# Shaping a nanobody against a HigA antidote protein

The starting design is a nanobody (VHH) modelled against a largely helical patch of its target, a HigA-family addiction module antidote protein from Corynebacterium.

Target sequence: MLNSLTTTDFIDPVHPGEVLRLEFLDGFELSGQALAEAIHVPAEVVDDLVKERRGLDADLAIRLARFFSTTEAFWMNLQSNYDLRVGRKVLGDSINDIAPLESA

Starting nanobody: QVQLQESGGGLVQSGGSLRLSCAASRNIFSLNIVGWYRQAPGNQRELVASFLNNGYINYVDSVKGRFTISRDIAENTVYLQMNSLNPEDTAVYYCKGIEMIDAFVNHYWGKGTQVTVSS

The two are predicted to dock like this:
């Protein structure tokens, strides 16, 4: 954890909804409603994702990748890293109770 | 890591034209999004135009029909052709690149170039 650093070599994964909102919707002046119509999902799916009330699944990753010409993996990796960060916070130090498998 | 460097700013009369250039240290087509932003004194930096790597372009309403963003692979450069300039276009103009690799979103900014439009 880099508490005082502002350098570019520390990049913290964020919720996929934040990336969608900041880099795509804001960057291209698209409303969530317009996006939802374009990728053929209910408006509340996009709204919940942008507000970080839901995660991004493979169905959405495929639709977003097609529409914005990203890889599908980009979206899934964002979600995967977000889930790991949340999971590590929930587990905290209790993970140290699991000993690695060792040959000796 | 991408270095961006703008040039082409200056002083121009109202109604005039300028072309801004943004040279990239790496293949500009490897950036998922490139764009131009501007900041007038006392204001927040605001979007001017965005270019998605598949060719889709967005312009904010205040510049539509007057500004044209383009890319040149041979020169590894992004351009902003600004026509019919008016004093409200006076600002420092910044080039921005966004790189999406794996699970990371990397932002690169140029140092900016001043555009001043006299009435």
């Amino acid at each position: 954890m880099l508490n005082s650093l502002t350098t570019t070599d520390f990049i913290d994964p964020v919720h996929p909804g934040e990336v969608l909102r900041l880099e795509f919707l804001d960057g291209f002046e698209l409303s969530g409603q317009a996006l939802a119509e374009a990728i053929h999902v209910p408006a509340e799916v996009v709204d919940d994702l942008v507000k970080e009330r839901r995660g991004l699944d493979a169905d959405l990753a495929i639709r977003l990748a097609r529409f914005f010409s990203t890889t599908e993996a980009f979206w899934m990796n964002l979600q995967s890293n977000y889930d790991l960060r949340v999971g590590r916070k929930v587990l905290g130090d209790s993970i140290n109770d699991i000993a690695p498998l060792e040959s000796a | 890591q991408v270095q961006l460097q703008e040039s082409g700013g200056g002083l121009v009369q109202s109604g005039g034209s300028l072309r801004l250039s943004c040279a990239a240290s790496r293949n500009i087509f490897s950036l998922n999004i490139v764009g131009w932003y501007r900041q007038a004194p006392g204001n927040q930096r605001e979007l001017v135009a965005s270019f998605l790597n598949n060719g889709y372009i967005n312009y904010v309403d205040s510049v539509k029909g007057r500004f044209t963003i383009s890319r040149d692979i041979a020169e590894n450069t992004v351009y902003l052709q600004m026509n019919s300039l008016n004093p409200e276009d006076t600002a420092v103009y910044y080039c921005k690149g966004i790189e999406m690799i794996d699970a990371f979103v990397n932002h690169y900014w140029g140092k900016g170039t001043q555009v001043t439009v006299s009435s």

Residues are numbered sequentially along each chain, not by an antibody scheme. All structures and binding effects here are computed rather than measured.

The nanobody surrounds target F28 with I33 from CDR1 and S50, L52, Y56 and N58 from CDR2. In CDR3, M100 and V105 lie against target E23 and F74, while D102 and H107 hydrogen-bond to target N77 and E23, respectively.

Every replacement is in the nanobody. Each mutant is made from and compared with the template, the best design so far, beginning with the starting nanobody.

## F51V and Y56M

Q: In CDR2, F51 only grazes target F28, while Y56 rests against it. What happens when they become valine and methionine?

A: The pair is predicted to destabilize the complex greatly, and no reliable pose emerges. Losing ring-to-ring packing at 56 or internal support at 51 could be responsible, but the effects cannot be separated.

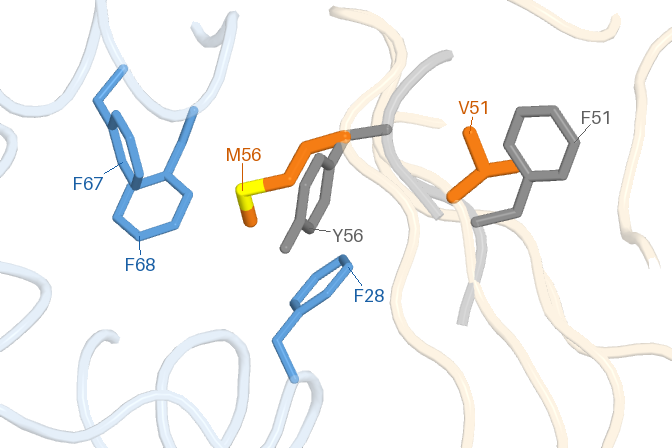
F51V and Y56M near target F28, F67 and F68, with old side chains gray, new ones orange and target residues blue. Throughout, dashed lines are the polar contacts of just the one model drawn; the discussion ignores those that don't recur across predictions.

## Y59G and D102P

Q: Y59 in CDR2 brushes target E29, and D102 in CDR3 hydrogen-bonds to target N77. How do glycine and proline fare in their places?

A: This mutant is predicted to bind far more weakly and cannot be placed with confidence. Glycine loosens a backbone, while proline constrains it and lacks aspartate's carboxylate, so either might disturb its loop.

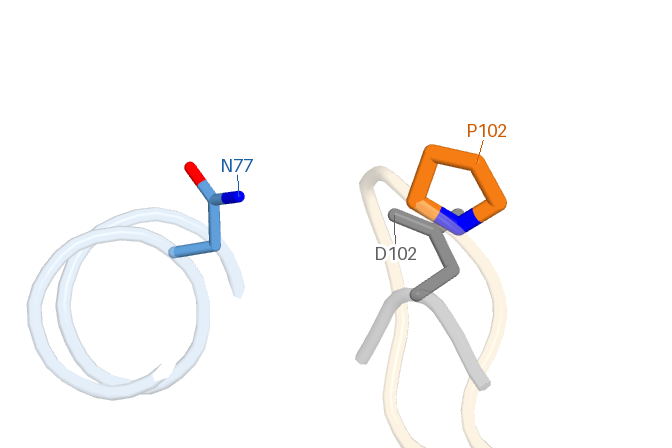
D102P beside target N77.

## D102G

Q: What if the only change is to D102, the hydrogen-bond partner of target N77, which becomes glycine?

A: Much weaker binding is predicted, with no dependable pose. In the starting design, aspartate may steady CDR3 through its hydrogen bond, or simply by being less flexible than glycine.

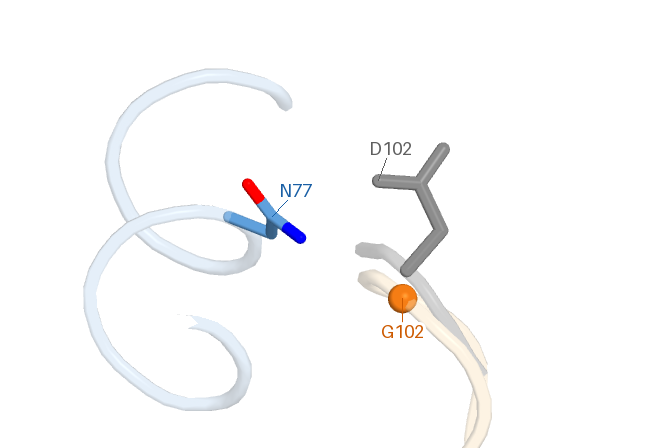
D102G beside target N77.

## N58H and F104S

Q: N58 in CDR2 lies against target F28 and hydrogen-bonds to target E29, while F104 in CDR3 rests on target I11. What do histidine and serine do here?

A: Together they are predicted to stabilize the complex, and both enter the template. H58 keeps asparagine's contacts and adds packing against target E29. S104 gives up target I11 and only skims target F74. Histidine's ring plausibly offers more surface while still hydrogen-bonding, though this mutant alone cannot assign the credit.

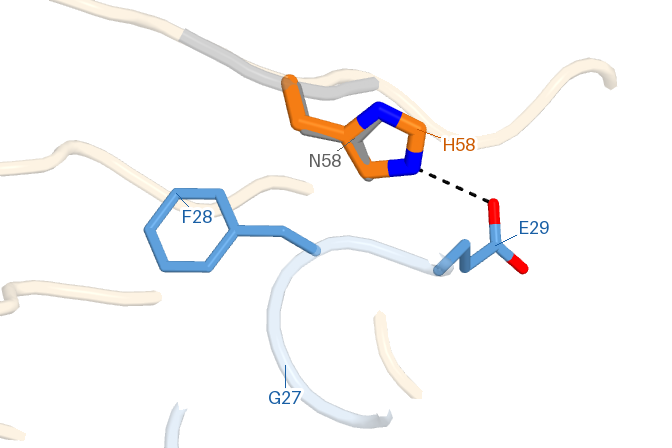
N58H with target G27, F28 and E29.

## V105A

Q: V105 in CDR3 nestles against target V19, E23 and F74. What follows from trimming it to alanine?

A: The replacement is predicted to destabilize the complex severely. A105 hardly reaches target V19 and F74, and nanobody M100 loses its packing on target E23. Valine's branched side chain probably fills a space that a lone methyl group cannot.

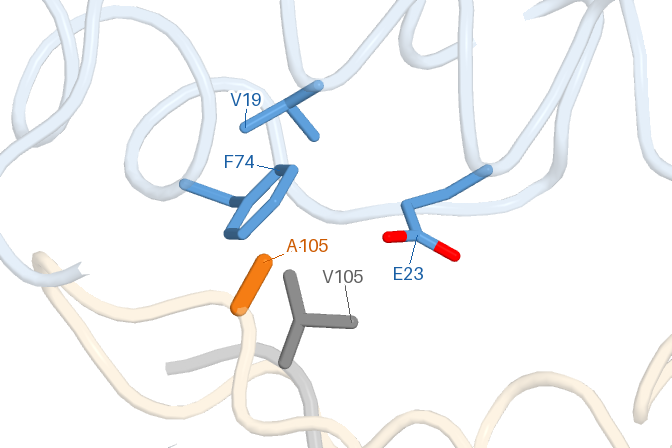
V105A among target V19, E23 and F74.

## L52F and Y56M

Q: In CDR2, L52 contacts target F28 and F68, and Y56 also leans on that F28. How does the nanobody respond to phenylalanine at 52 and methionine at 56?

A: It is predicted to bind far more weakly, and its placement becomes uncertain. Phenylalanine may crowd a space suited to leucine. Y56M is also suspect, being common to two poor mutants, but neither isolates it.

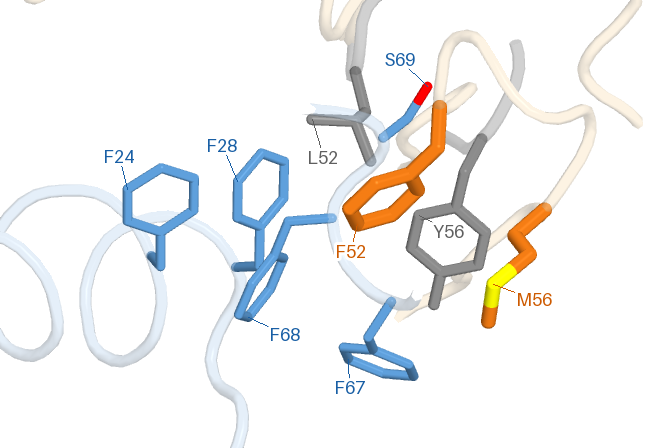
L52F and Y56M near target F24, F28, F67, F68 and S69.

## H58R

Q: H58 sits against target F28 and E29 and hydrogen-bonds to the latter. How does a positively charged arginine compare?

A: Predicted binding is much weaker. R58 keeps both packing contacts and forms a salt bridge with target E29, but the pose shifts and framework L47 loses its packing on that glutamate. The longer side chain may fit only by displacing the nanobody, at a cost the charge pair does not repay.

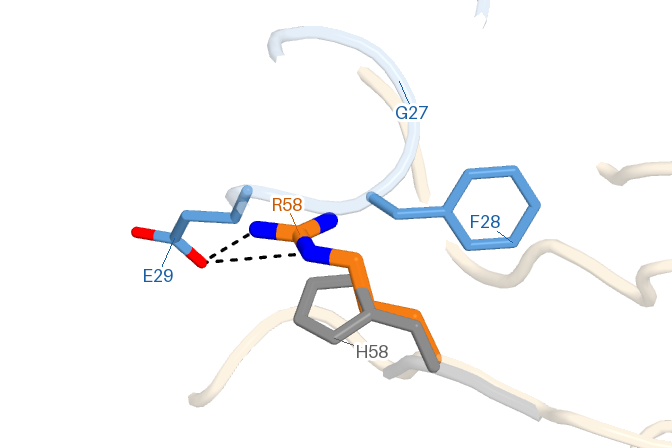
H58R with target G27, F28 and E29.

## D102G and A103S

Q: In the current template's CDR3, D102 only grazes target F74 and N77, while A103 packs against target N77 and N81. What is the effect of glycine and serine?

A: The mutant is predicted to bind more weakly. Both new residues keep their predecessors' contacts, so these do not explain the result. Nanobody M100 no longer packs against target E23, which hints that a looser CDR3 settles differently.

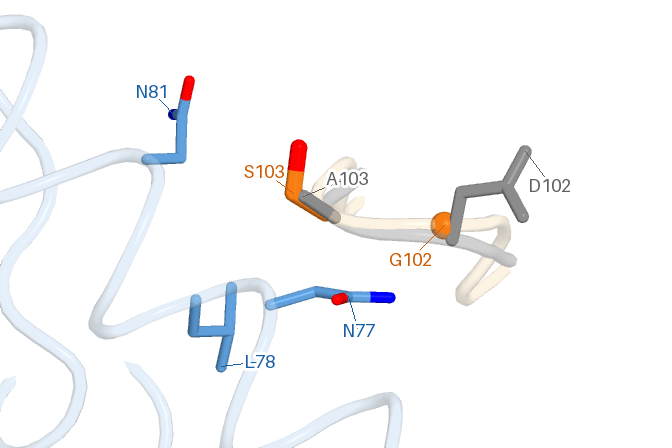
D102G and A103S near target N77, L78 and N81.

## I33N and M100Q

Q: In the template, I33 in CDR1 touches target E23, F24 and F28, and M100 in CDR3 touches target E23, F24 and F74. What happens when both become amides?

A: A large destabilization is predicted, leaving no trustworthy pose. Polar amides are costly to bury and probably suit these phenylalanines poorly, although each replacement's share is unknown.

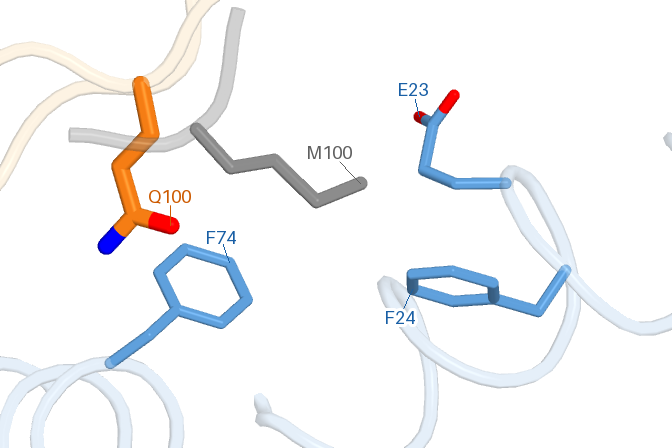
M100Q, laid onto the earlier design's pose, with target E23, F24 and F74.

## S50N

Q: S50 in CDR2 hydrogen-bonds to the backbone of target G27 and lies against target F28. What does asparagine bring?

A: This mutant is predicted to bind more tightly and becomes the template. N50 makes the same contacts as serine, while packing is lost between nanobody L47 and target E29, and between nanobody H107 and target E23. The contacts therefore do not explain the gain. Perhaps the longer amide meets the backbone with better geometry.

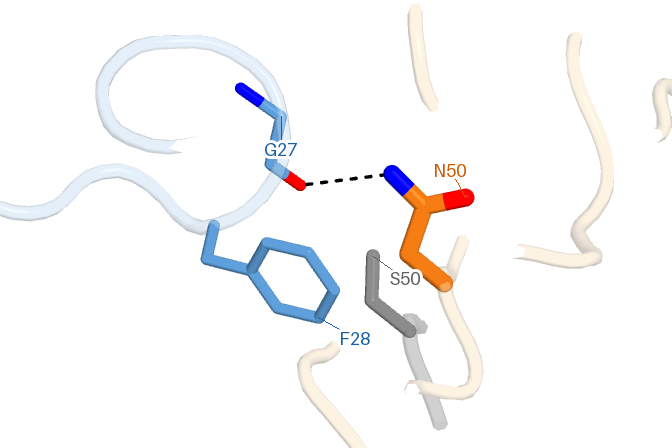
S50N beside target G27 and F28.

## N50S and H58N

Q: N50 engages target G27 and F28, and H58 engages target F28 and E29. What if both revert while S104 stays?

A: The double reversion is predicted to destabilize the complex. S50 and N58 keep the hydrogen bonds, but position 58 stops packing against target E29. Nanobody L47 and H107 regain their packing on target E29 and E23, respectively, which apparently does not compensate.

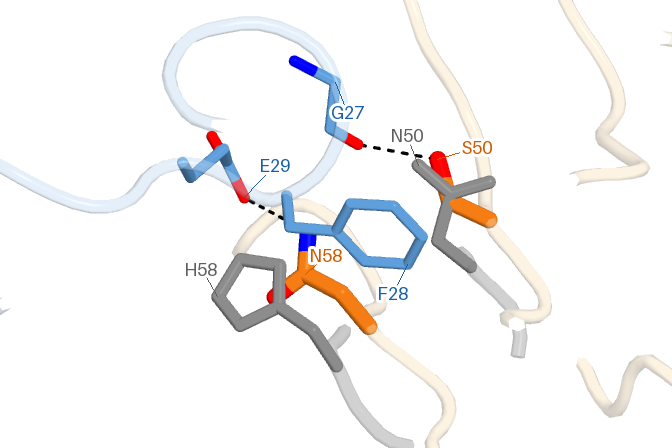
N50S and H58N with target G27, F28 and E29.

## Y56R and Y108H

Q: Y56 in CDR2 rests on target F28, whereas Y108 in CDR3 has no lasting target contact. How do arginine and histidine serve instead?

A: Weaker binding is predicted. R56 scarcely meets target F28, and H108 finds no steady partner. The reduced packing at 56 is the visible candidate, though an indirect effect from 108 remains possible.

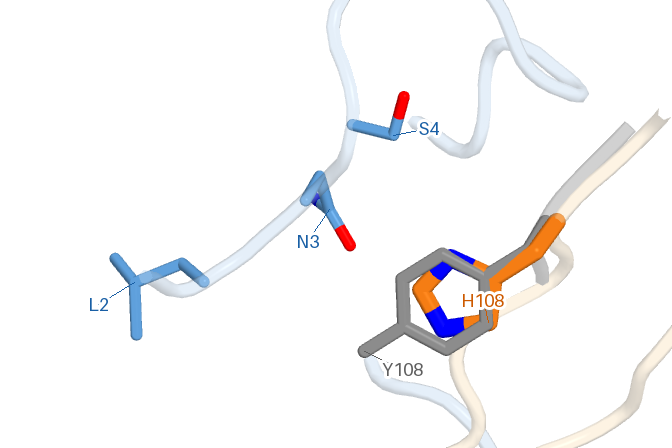
Y108H with target L2, N3 and S4.

## Y56R

Q: With Y108 left in place, what comes of exchanging Y56, which leans on target F28, for arginine?

A: On its own, this replacement is predicted to destabilize the complex. R56 again makes only glancing contact with target F28, suggesting that tyrosine's flat ring covers the phenylalanine better than a flexible, charged chain does.

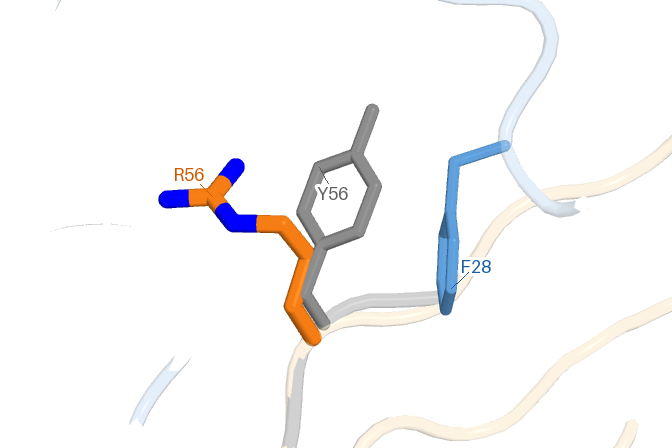
Y56R beside target F28.

## H58N

Q: H58 packs against target F28 and E29 and hydrogen-bonds to the glutamate. What if it reverts to asparagine while N50 stays?

A: The nanobody is predicted to bind more weakly. N58 retains the hydrogen bond and the contact with target F28, but not the packing on target E29. This isolates a benefit of histidine in this template, probably from its broader ring.

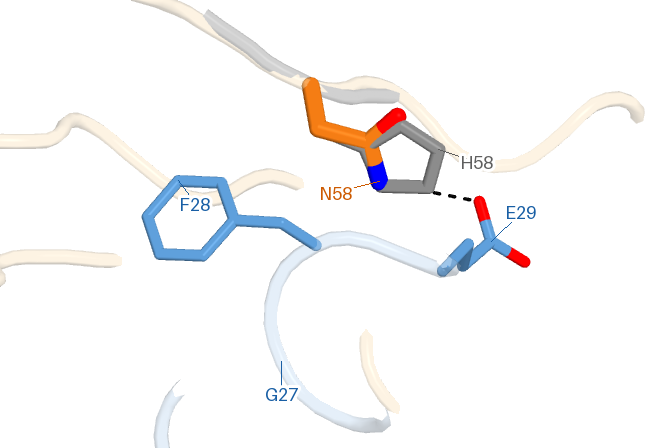
H58N with target G27, F28 and E29.

## K96N and I98Y

Q: Near the start of CDR3, K96 has no persistent target contact and I98 just brushes target E23. What do asparagine and tyrosine change?

A: They are predicted to destabilize the complex markedly. Y98 now presses against target E23, but the pose moves and nanobody M100 loses its packing there. The bulky ring may displace methionine, or losing lysine may alter the loop's base.

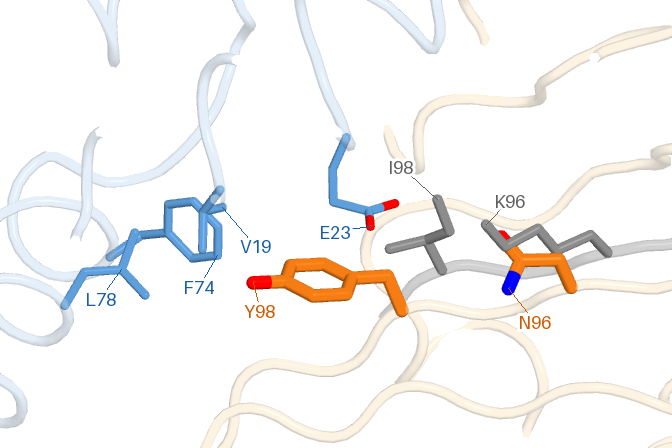
K96N and I98Y near target V19, E23, F74 and L78.

## Y108R

Q: Y108, at the end of CDR3, makes no steady contact with the target. What happens with arginine there?

A: Binding is predicted to be far weaker. R108 also lacks a steady partner, yet the nanobody shifts. Its K96 gains a salt bridge with target E23 and its I98 packs against that glutamate, while its M100 ceases to. Tyrosine may help hold CDR3 in shape from outside the interface.

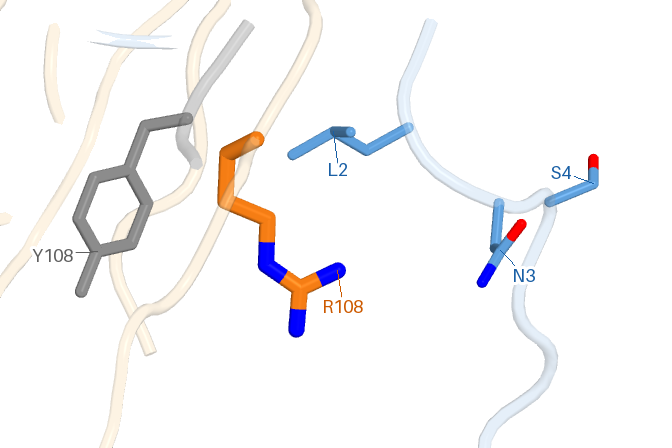
Y108R with target L2, N3 and S4.

## S50N, N58H and F104S together

The best design overall carries these three replacements and is predicted to bind more tightly than the starting nanobody, with a confidently modelled interface.

Final nanobody: QVQLQESGGGLVQSGGSLRLSCAASRNIFSLNIVGWYRQAPGNQRELVANFLNNGYIHYVDSVKGRFTISRDIAENTVYLQMNSLNPEDTAVYYCKGIEMIDASVNHYWGKGTQVTVSS

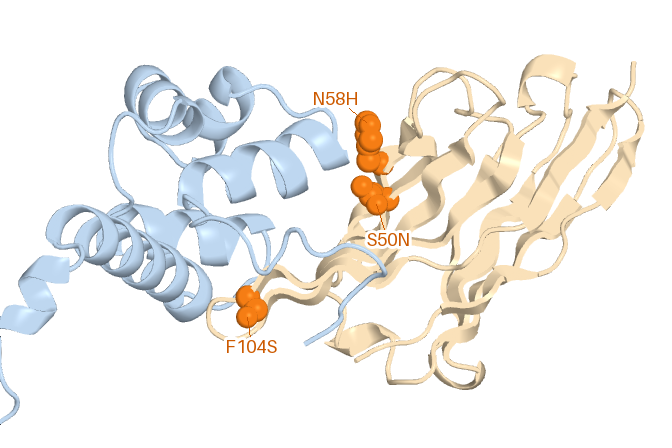
The whole final complex, with the target pale blue, the nanobody pale orange and side chains that differ from the start as orange spheres.

## What this target wants from a binder

The predictions favor nonpolar and aromatic cover for target F24, F28, F68 and F74, supplied by nanobody I33, L52, Y56, M100 and V105. Single replacements support tyrosine over arginine at 56 and valine over alanine at 105. The evidence for the other three comes from contacts and paired changes.

Around this patch, they favor medium-sized polar side chains that both pack and hydrogen-bond: asparagine at nanobody position 50 for the target G27 backbone, and histidine at 58 for target E29. Nanobody N53 and N54 add hydrogen bonds to target S69, and nanobody H107 to target E23. Serine at 104 is carried along, with no separate evidence of benefit.

The predictions disfavor arginine at nanobody positions 56, 58 and 108, glycine at 102, and paired amides at 33 and 100. They also argue for preserving the shape of CDR3, since every mutant seen to lose M100's packing on target E23 is predicted to bind more weakly. Where a new salt bridge comes with a shifted pose, the predictions favor keeping the existing fit.